Interviewer: The target is a nitroreductase from Mycolicibacter engbaekii: MTRAVNGVLTRRIRRGGRLLGNTYGLVLTTVGRRTGTLRSTPVSYFPDGDGRWLIVASAAGAPKNPAWFFNLAAHPDKVQIELPDRTVAVRAEQLHGHQRDVAWQQISSTSKLFQRYAQKTDRELPVILLTEQRAAQES

The starting binder is a nanobody: QVQLVESGGGLVQSGDSLRLSCTASGRSLGFDFMGWYRQAPGKRRELVADISSGGTTKYADSVKGRFTISRDNTKDTVYLQMNSLKPEDTAVYYCNALNLGEKKSYWGKGTQVTVSS

Structure prediction before any mutation:
């Protein structure tokens, strides 16, 4: 099943390469809101400290949120990310209010690409915090 | 080759209870989540309830307070206790098990639940 997101961008992420706009990349795996099927998508991310990653539901400035945004909203605890050297189970949380504003200021100050995406649309781009789920008994 | 087998479906009257169970068999056992989806004729499949290996549960709003999910990790079995059944609960109920690390999602064949008014 699944549609592996693919080809070039996923291989680039696995080799430690950067994505568009010289951003860090991860492969985001989510569970379909209604179908329960797994979907994987390469996504730019911004570091937020140990075990914390920020992603933006920008859809390159398109007027609607990407499908994975809705999947995360429905199944925020069924999320995995793949980084160059490891795969991590995470929990997703959409940031709101002050938290969102601080995170967005950090993102936009380091990425002109994401500033441009925000300028292309009237929707406020969702900022999602991914936090490592520590299954401490797995070692 | 993991197989999920549901049981416990049937025809009941409004207000009745049913208990569904689903057992996973096969060599690739150990699931981060097990749960139940349902699909009524002409409708989209929807999540009813799921439960993590650590016991954390989630329910659709339409079943909260009436349905209870539980699991026995030693048997790779998930249960759905369905109380106060309503005609709108009529659907095929599908067991689902998810292993995120292997990127695998498994489905049963479904068991019919019919609630007559």
């Amino acid at each position: 099943m699944t549609r592996a997101v693919n080809g070039v961008l996923t291989r680039r992420i696995r080799r430690g390469g950067r994505l568009l706009g010289n951003t860090y990349g991860l492969v985001l795996t989510t569970v379909g809101r209604r179908t329960g099927t797994l979907r994987s998508t390469p996504v730019s991310y911004f570091p937020d400290g140990d075990g914390r990653w920020l992603i933006v539901a920008s859809a390159a400035g398109a007027p609607k949120n990407p499908a994975w945004f809705f999947n995360l909203a429905a199944h925020p605890d069924k999320v995995q990310i793949e980084l160059p050297d490891r795969t991590v189970a995470v929990r997703a949380e959409q940031l709101h209010g002050h938290q969102r504003d601080v995170a967005w200021q950090q993102i936009s100050s380091t990425s002109k690409l994401f500033q441009r995406y925000a300028q292309k649309t009237d929707r406020e781009l969702p900022v999602i915090l991914l936090t490592e789920q520590r299954a401490a008994q797995e070692s | 080759q993991v197989q999920l087998v549901e049981s416990g479906g049937g025809l009941v009257q409004s207000g009745d209870s049913l208990r569904l169970s689903c057992t996973a068999s096969g060599r690739s056992l150990g699931f981060d989540f097990m749960g139940w989806y349902r699909q009524a004729p002409g409708k989209r499949r929807e999540l009813v309830a799921d439960i993590s290996s650590g016991g954390t549960t989630k329910y659709a709003d339409s079943v909260k307070g009436r349905f209870t999910i539980s699991r026995d990790n030693t048997k790779d079995t998930v249960y759905l206790q369905m109380n106060s059944l309503k005609p709108e609960d009529t659907a095929v109920y599908y067991c689902n098990a998810l292993n995120l690390g292997e990127k695998k999602s498994y489905w049963g064949k479904g068991t019919q639940v019919t609630v007559s008014s």

How does it sit?

Designer: All structures and outcomes here are computed, not measured. Numbering runs sequentially along each chain, without an antibody scheme. The binder's F33, L98 and L100 lie against target K78, which forms a salt bridge with binder D50. Framework residues Y37 and W107 rest on target G36, while binder R44 and R45 meet target R34 and T35.

Interviewer: What does D50G in CDR2 do?

Designer: It is predicted to impair binding greatly. Glycine has no charge to pair with target K78, and the mutant finds no reliable pose, suggesting that the salt bridge anchors the complex.

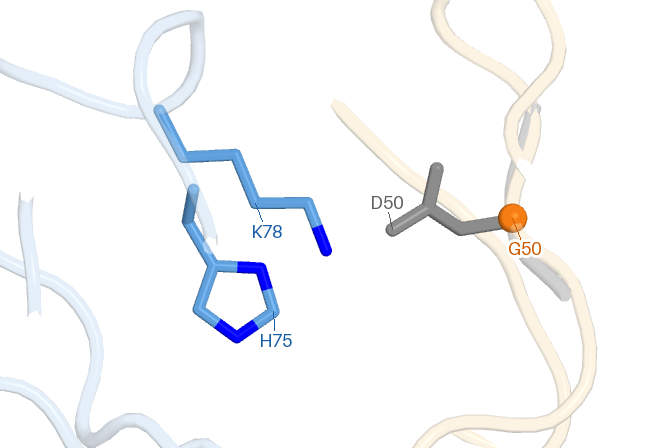
D50G near target H75 and K78, with the mutant laid onto the earlier pose (old side chain gray, new orange, target blue). Only one of the repeated predictions is pictured each time, with dashes for its possible hydrogen bonds; some don't hold up in repeat predictions, and the text doesn't count them.

Interviewer: And K103A in CDR3?

Designer: That is predicted to improve binding, making it the best design so far. The lysine pairs with target E82 but also sits near the positive target R14. Alanine only grazes target T29, L38 and Q80, while binder S105 gains contact with L38. Relieving repulsion or crowding may outweigh the lost salt bridge.

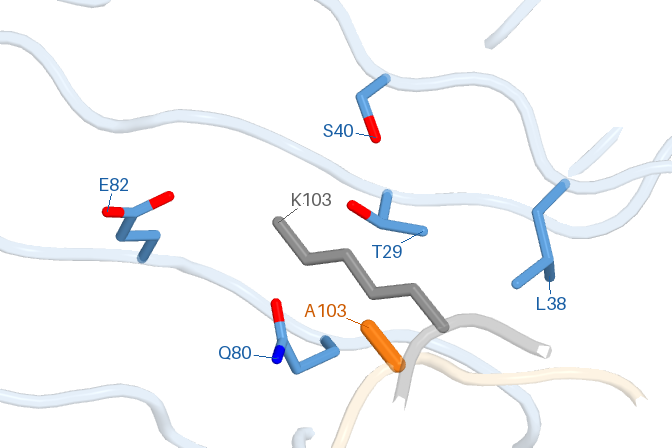
K103A with target T29, L38, S40, Q80 and E82.

Interviewer: With that alanine carried forward, what about A103Q?

Designer: Predicted binding is greatly impaired. Alanine's light contacts give way to a longer, polar side chain, and the complex has no dependable placement to show why that hurts.

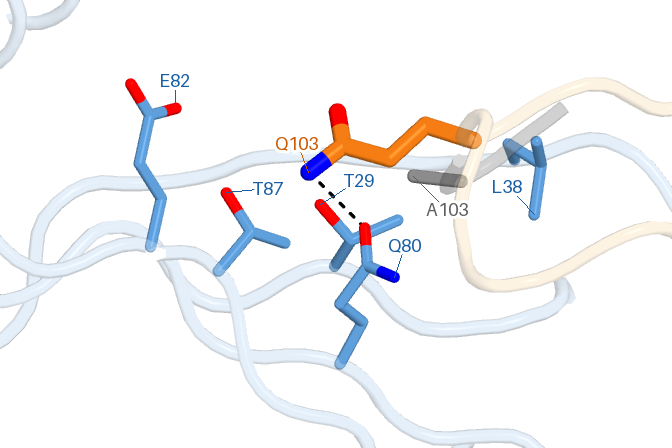
A103Q with target T29, L38, Q80, E82 and T87.

Interviewer: How does K58L in CDR2 fare?

Designer: It is predicted to impair binding. The lysine hydrogen-bonds to target H75 and the backbone of A74, whereas leucine just brushes H75. This edge of the site seems to want a hydrogen-bond donor.

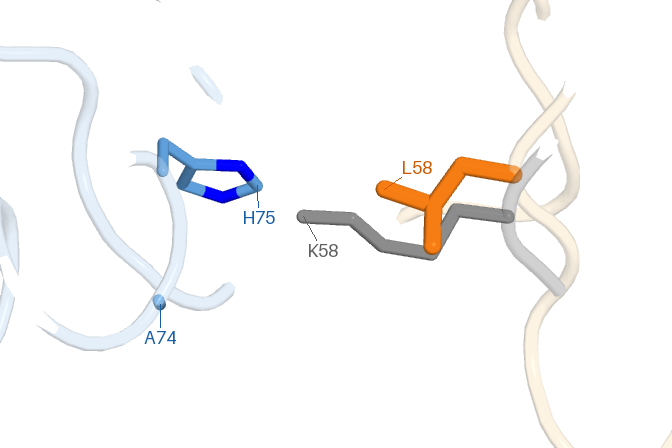
K58L with target A74 and H75.

Interviewer: What happens with A103W?

Designer: This mutant is predicted to impair binding. The nanobody shifts pose, with the tryptophan against target F69, L72, A73, P76, A92 and I128 and hydrogen-bonded to Q94. The ring may not fit where alanine sits, and its new contacts apparently fail to compensate.

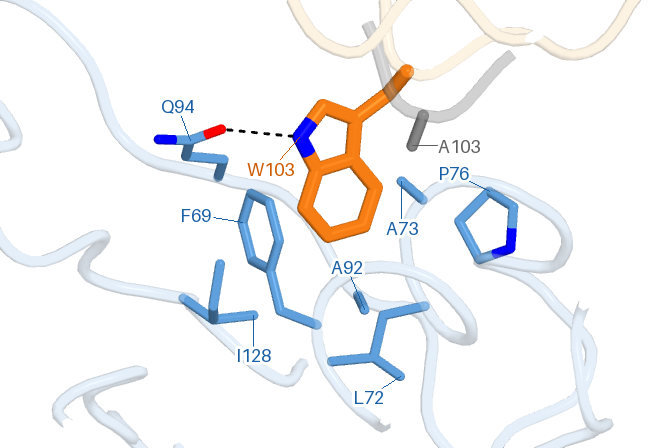
A103W with target F69, L72, A73, P76, A92, Q94 and I128, the old binder laid onto the new pose.

Interviewer: And L98V in CDR3?

Designer: The prediction is a large impairment of binding. Leucine touches target L38 and K78, and with valine the pose becomes uncertain. Though also hydrophobic, valine is probably too short to span them.

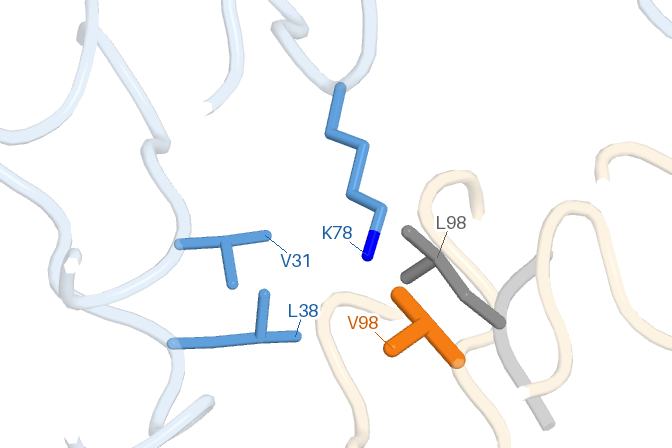
L98V with target V31, L38 and K78.

Interviewer: What about F33L in CDR1?

Designer: It is predicted to impair binding severely. Phenylalanine lies against target D77 and K78, while leucine yields no trustworthy arrangement. A flat ring may cover these residues better than a branched chain.

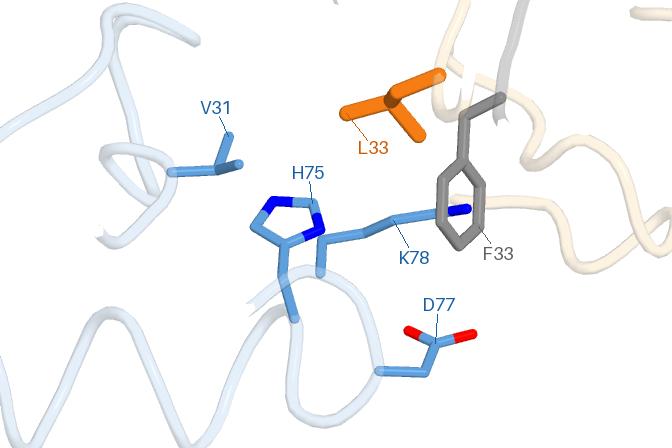
F33L with target V31, H75, D77 and K78.

Interviewer: How about L100F in CDR3?

Designer: Binding is predicted to be much impaired. Leucine nestles against target K78, V79 and A89, but the mutant has no settled pose. A rigid ring may be the wrong shape for this spot.

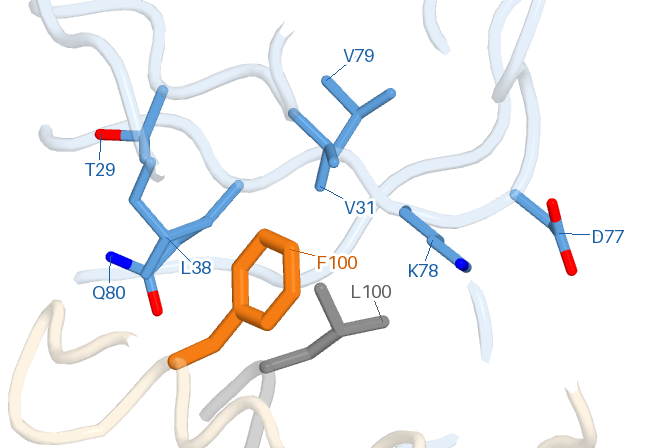
L100F with target T29, V31, L38, D77, K78, V79 and Q80.

Interviewer: What does F33E do?

Designer: It is predicted to impair binding heavily, with no credible pose. Glutamate could in principle pair with target K78, but it sacrifices the ring and would put negative charge near target D77.

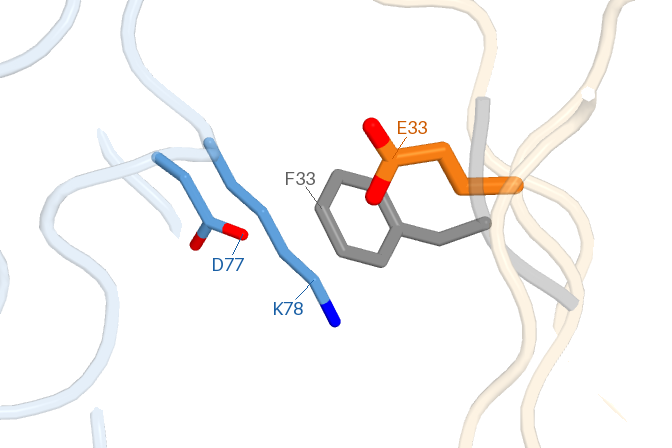
F33E with target D77 and K78.

Interviewer: And D50E?

Designer: That substitution is predicted to impair binding. Both acids form the salt bridge with target K78, so the contacts don't explain the difference. Glutamate's extra length may make the pairing less comfortable.

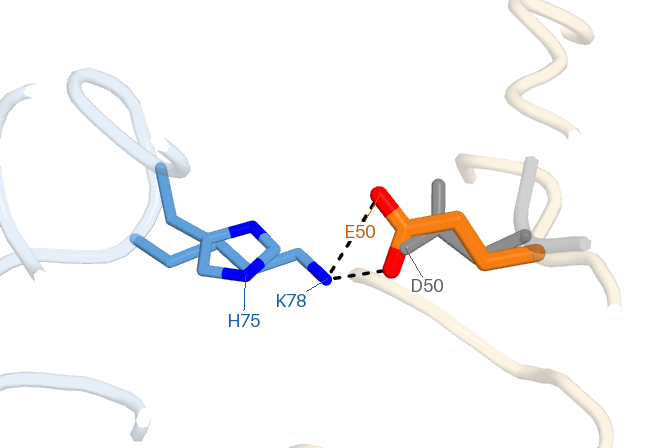
D50E with target H75 and K78.

Interviewer: How does L100R fare?

Designer: A large impairment of binding is predicted, and the nanobody cannot be placed with confidence. Arginine would bring positive charge beside target K78, where leucine offers a nonpolar surface to that residue, V79 and A89.

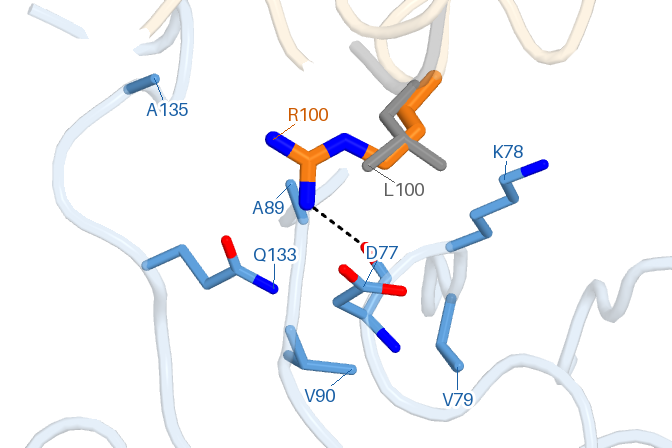
L100R with target D77, K78, V79, A89, V90, Q133 and A135.

Interviewer: What about F33W?

Designer: It is predicted to improve binding and joins K103A in the best design so far. Tryptophan keeps phenylalanine's contacts with target D77 and K78 and adds a hydrogen bond to the D77 backbone. Together with the leucine and glutamate results, this suggests the position needs an aromatic ring and benefits from the indole's NH.

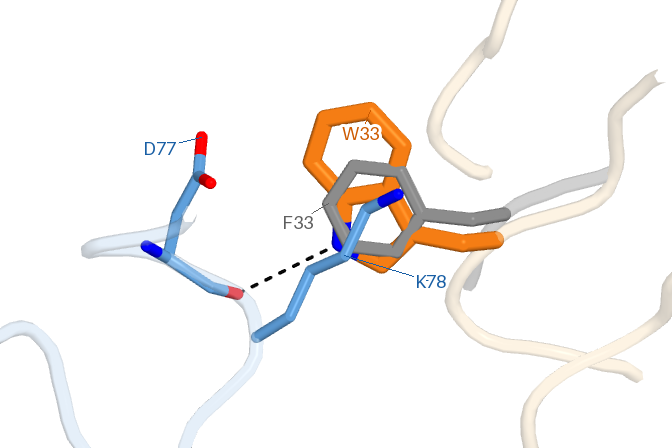
F33W with target D77 and K78.

Interviewer: And A103S?

Designer: Serine is predicted to impair binding greatly. It hydrogen-bonds to target Q80, which alanine merely skims, so the contacts don't account for the loss. Nor does size alone, since serine is small. An added hydrogen bond is no guarantee of a gain.

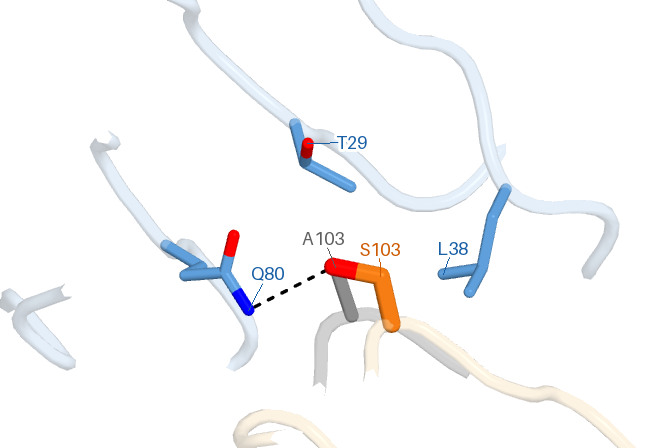
A103S with target T29, L38 and Q80.

Interviewer: What happens with L98E?

Designer: Predicted binding is badly impaired. Leucine's contacts with target L38 and K78 give way to an unreliable pose. Even with that lysine nearby, a carboxylate is probably a poor substitute for a hydrophobic side chain beside L38.

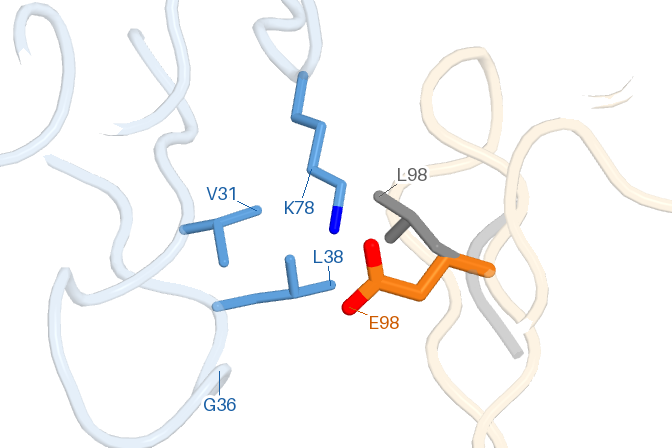
L98E with target V31, G36, L38 and K78.

Interviewer: How about G101L in CDR3?

Designer: This one is predicted to improve binding and is carried into the best design so far. Leucine retains glycine's backbone hydrogen bond to target Q80 and adds contact with target V88, A89, R134 and A135. Binder D32 also gains a salt bridge with R134, though binder L100 loses its backbone bond to Q80. Covering more of the target probably outweighs that loss.

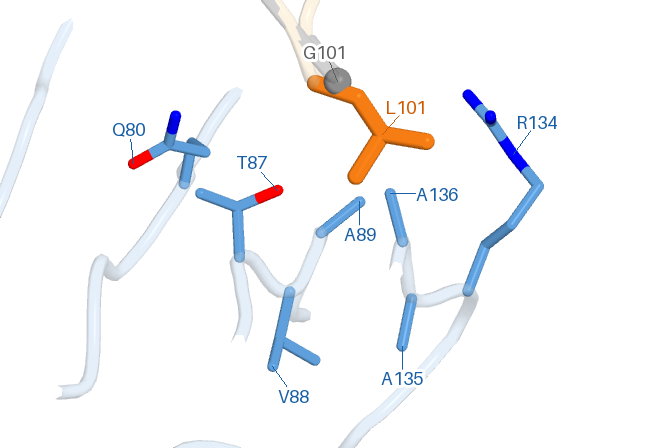
G101L with target Q80, T87, V88, A89, R134, A135 and A136.

Interviewer: And G30R in CDR1?

Designer: It is predicted to impair binding. Neither residue touches the target consistently, yet binder D32 loses its salt bridge with target R134, and binder L101 loses contact with R134 and A135. The effect looks indirect: glycine may allow a loop shape that arginine disfavors.

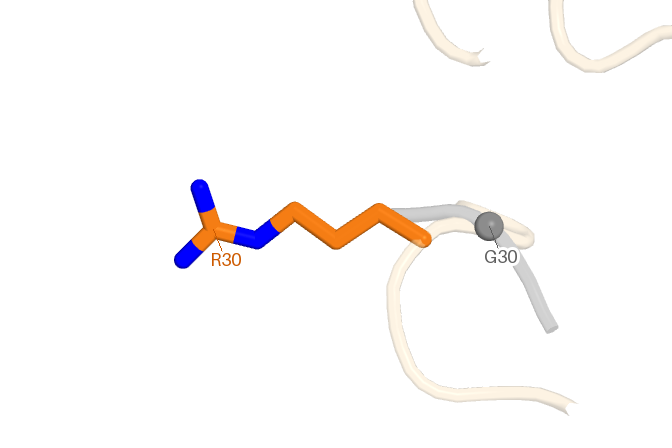
G30R, with no target residue close enough to be drawn.

Interviewer: Which design comes out best overall?

Designer: F33W/G101L/K103A, which has a confidently modelled interface and is predicted to bind far better than the start: QVQLVESGGGLVQSGDSLRLSCTASGRSLGFDWMGWYRQAPGKRRELVADISSGGTTKYADSVKGRFTISRDNTKDTVYLQMNSLKPEDTAVYYCNALNLLEAKSYWGKGTQVTVSS

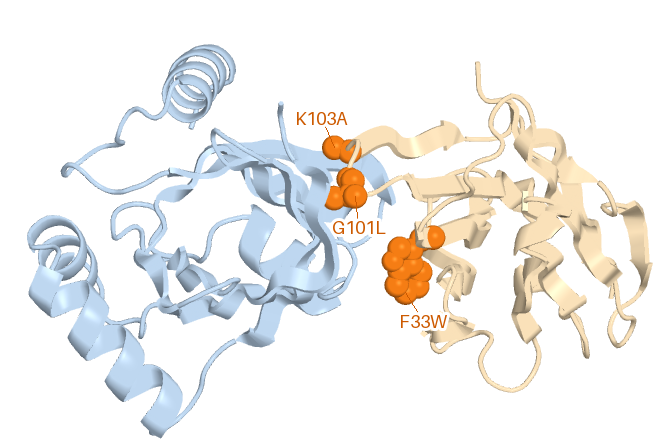
The whole final complex, target pale blue and binder pale orange, with side chains that differ from the start as orange spheres.

Interviewer: What does this target want from a binder?

Designer: The predictions favor surrounding target K78 with aspartate at binder position 50, tryptophan at 33, and leucines at 98 and 100. They also favor leucine at 101, reaching toward target V88 and A135, and lysine at 58, which pairs with target D77 in the final model. Binder 103 does best as alanine, and 30 as glycine. Binder D32 pairs with target R134, and Y37 and W107 rest on target G36, though no substitution tests those positions.

The predictions argue against removing or lengthening the acid at 50, losing the ring at 33, reshaping or charging the leucines at 98 and 100, and putting polar or bulky side chains at 103.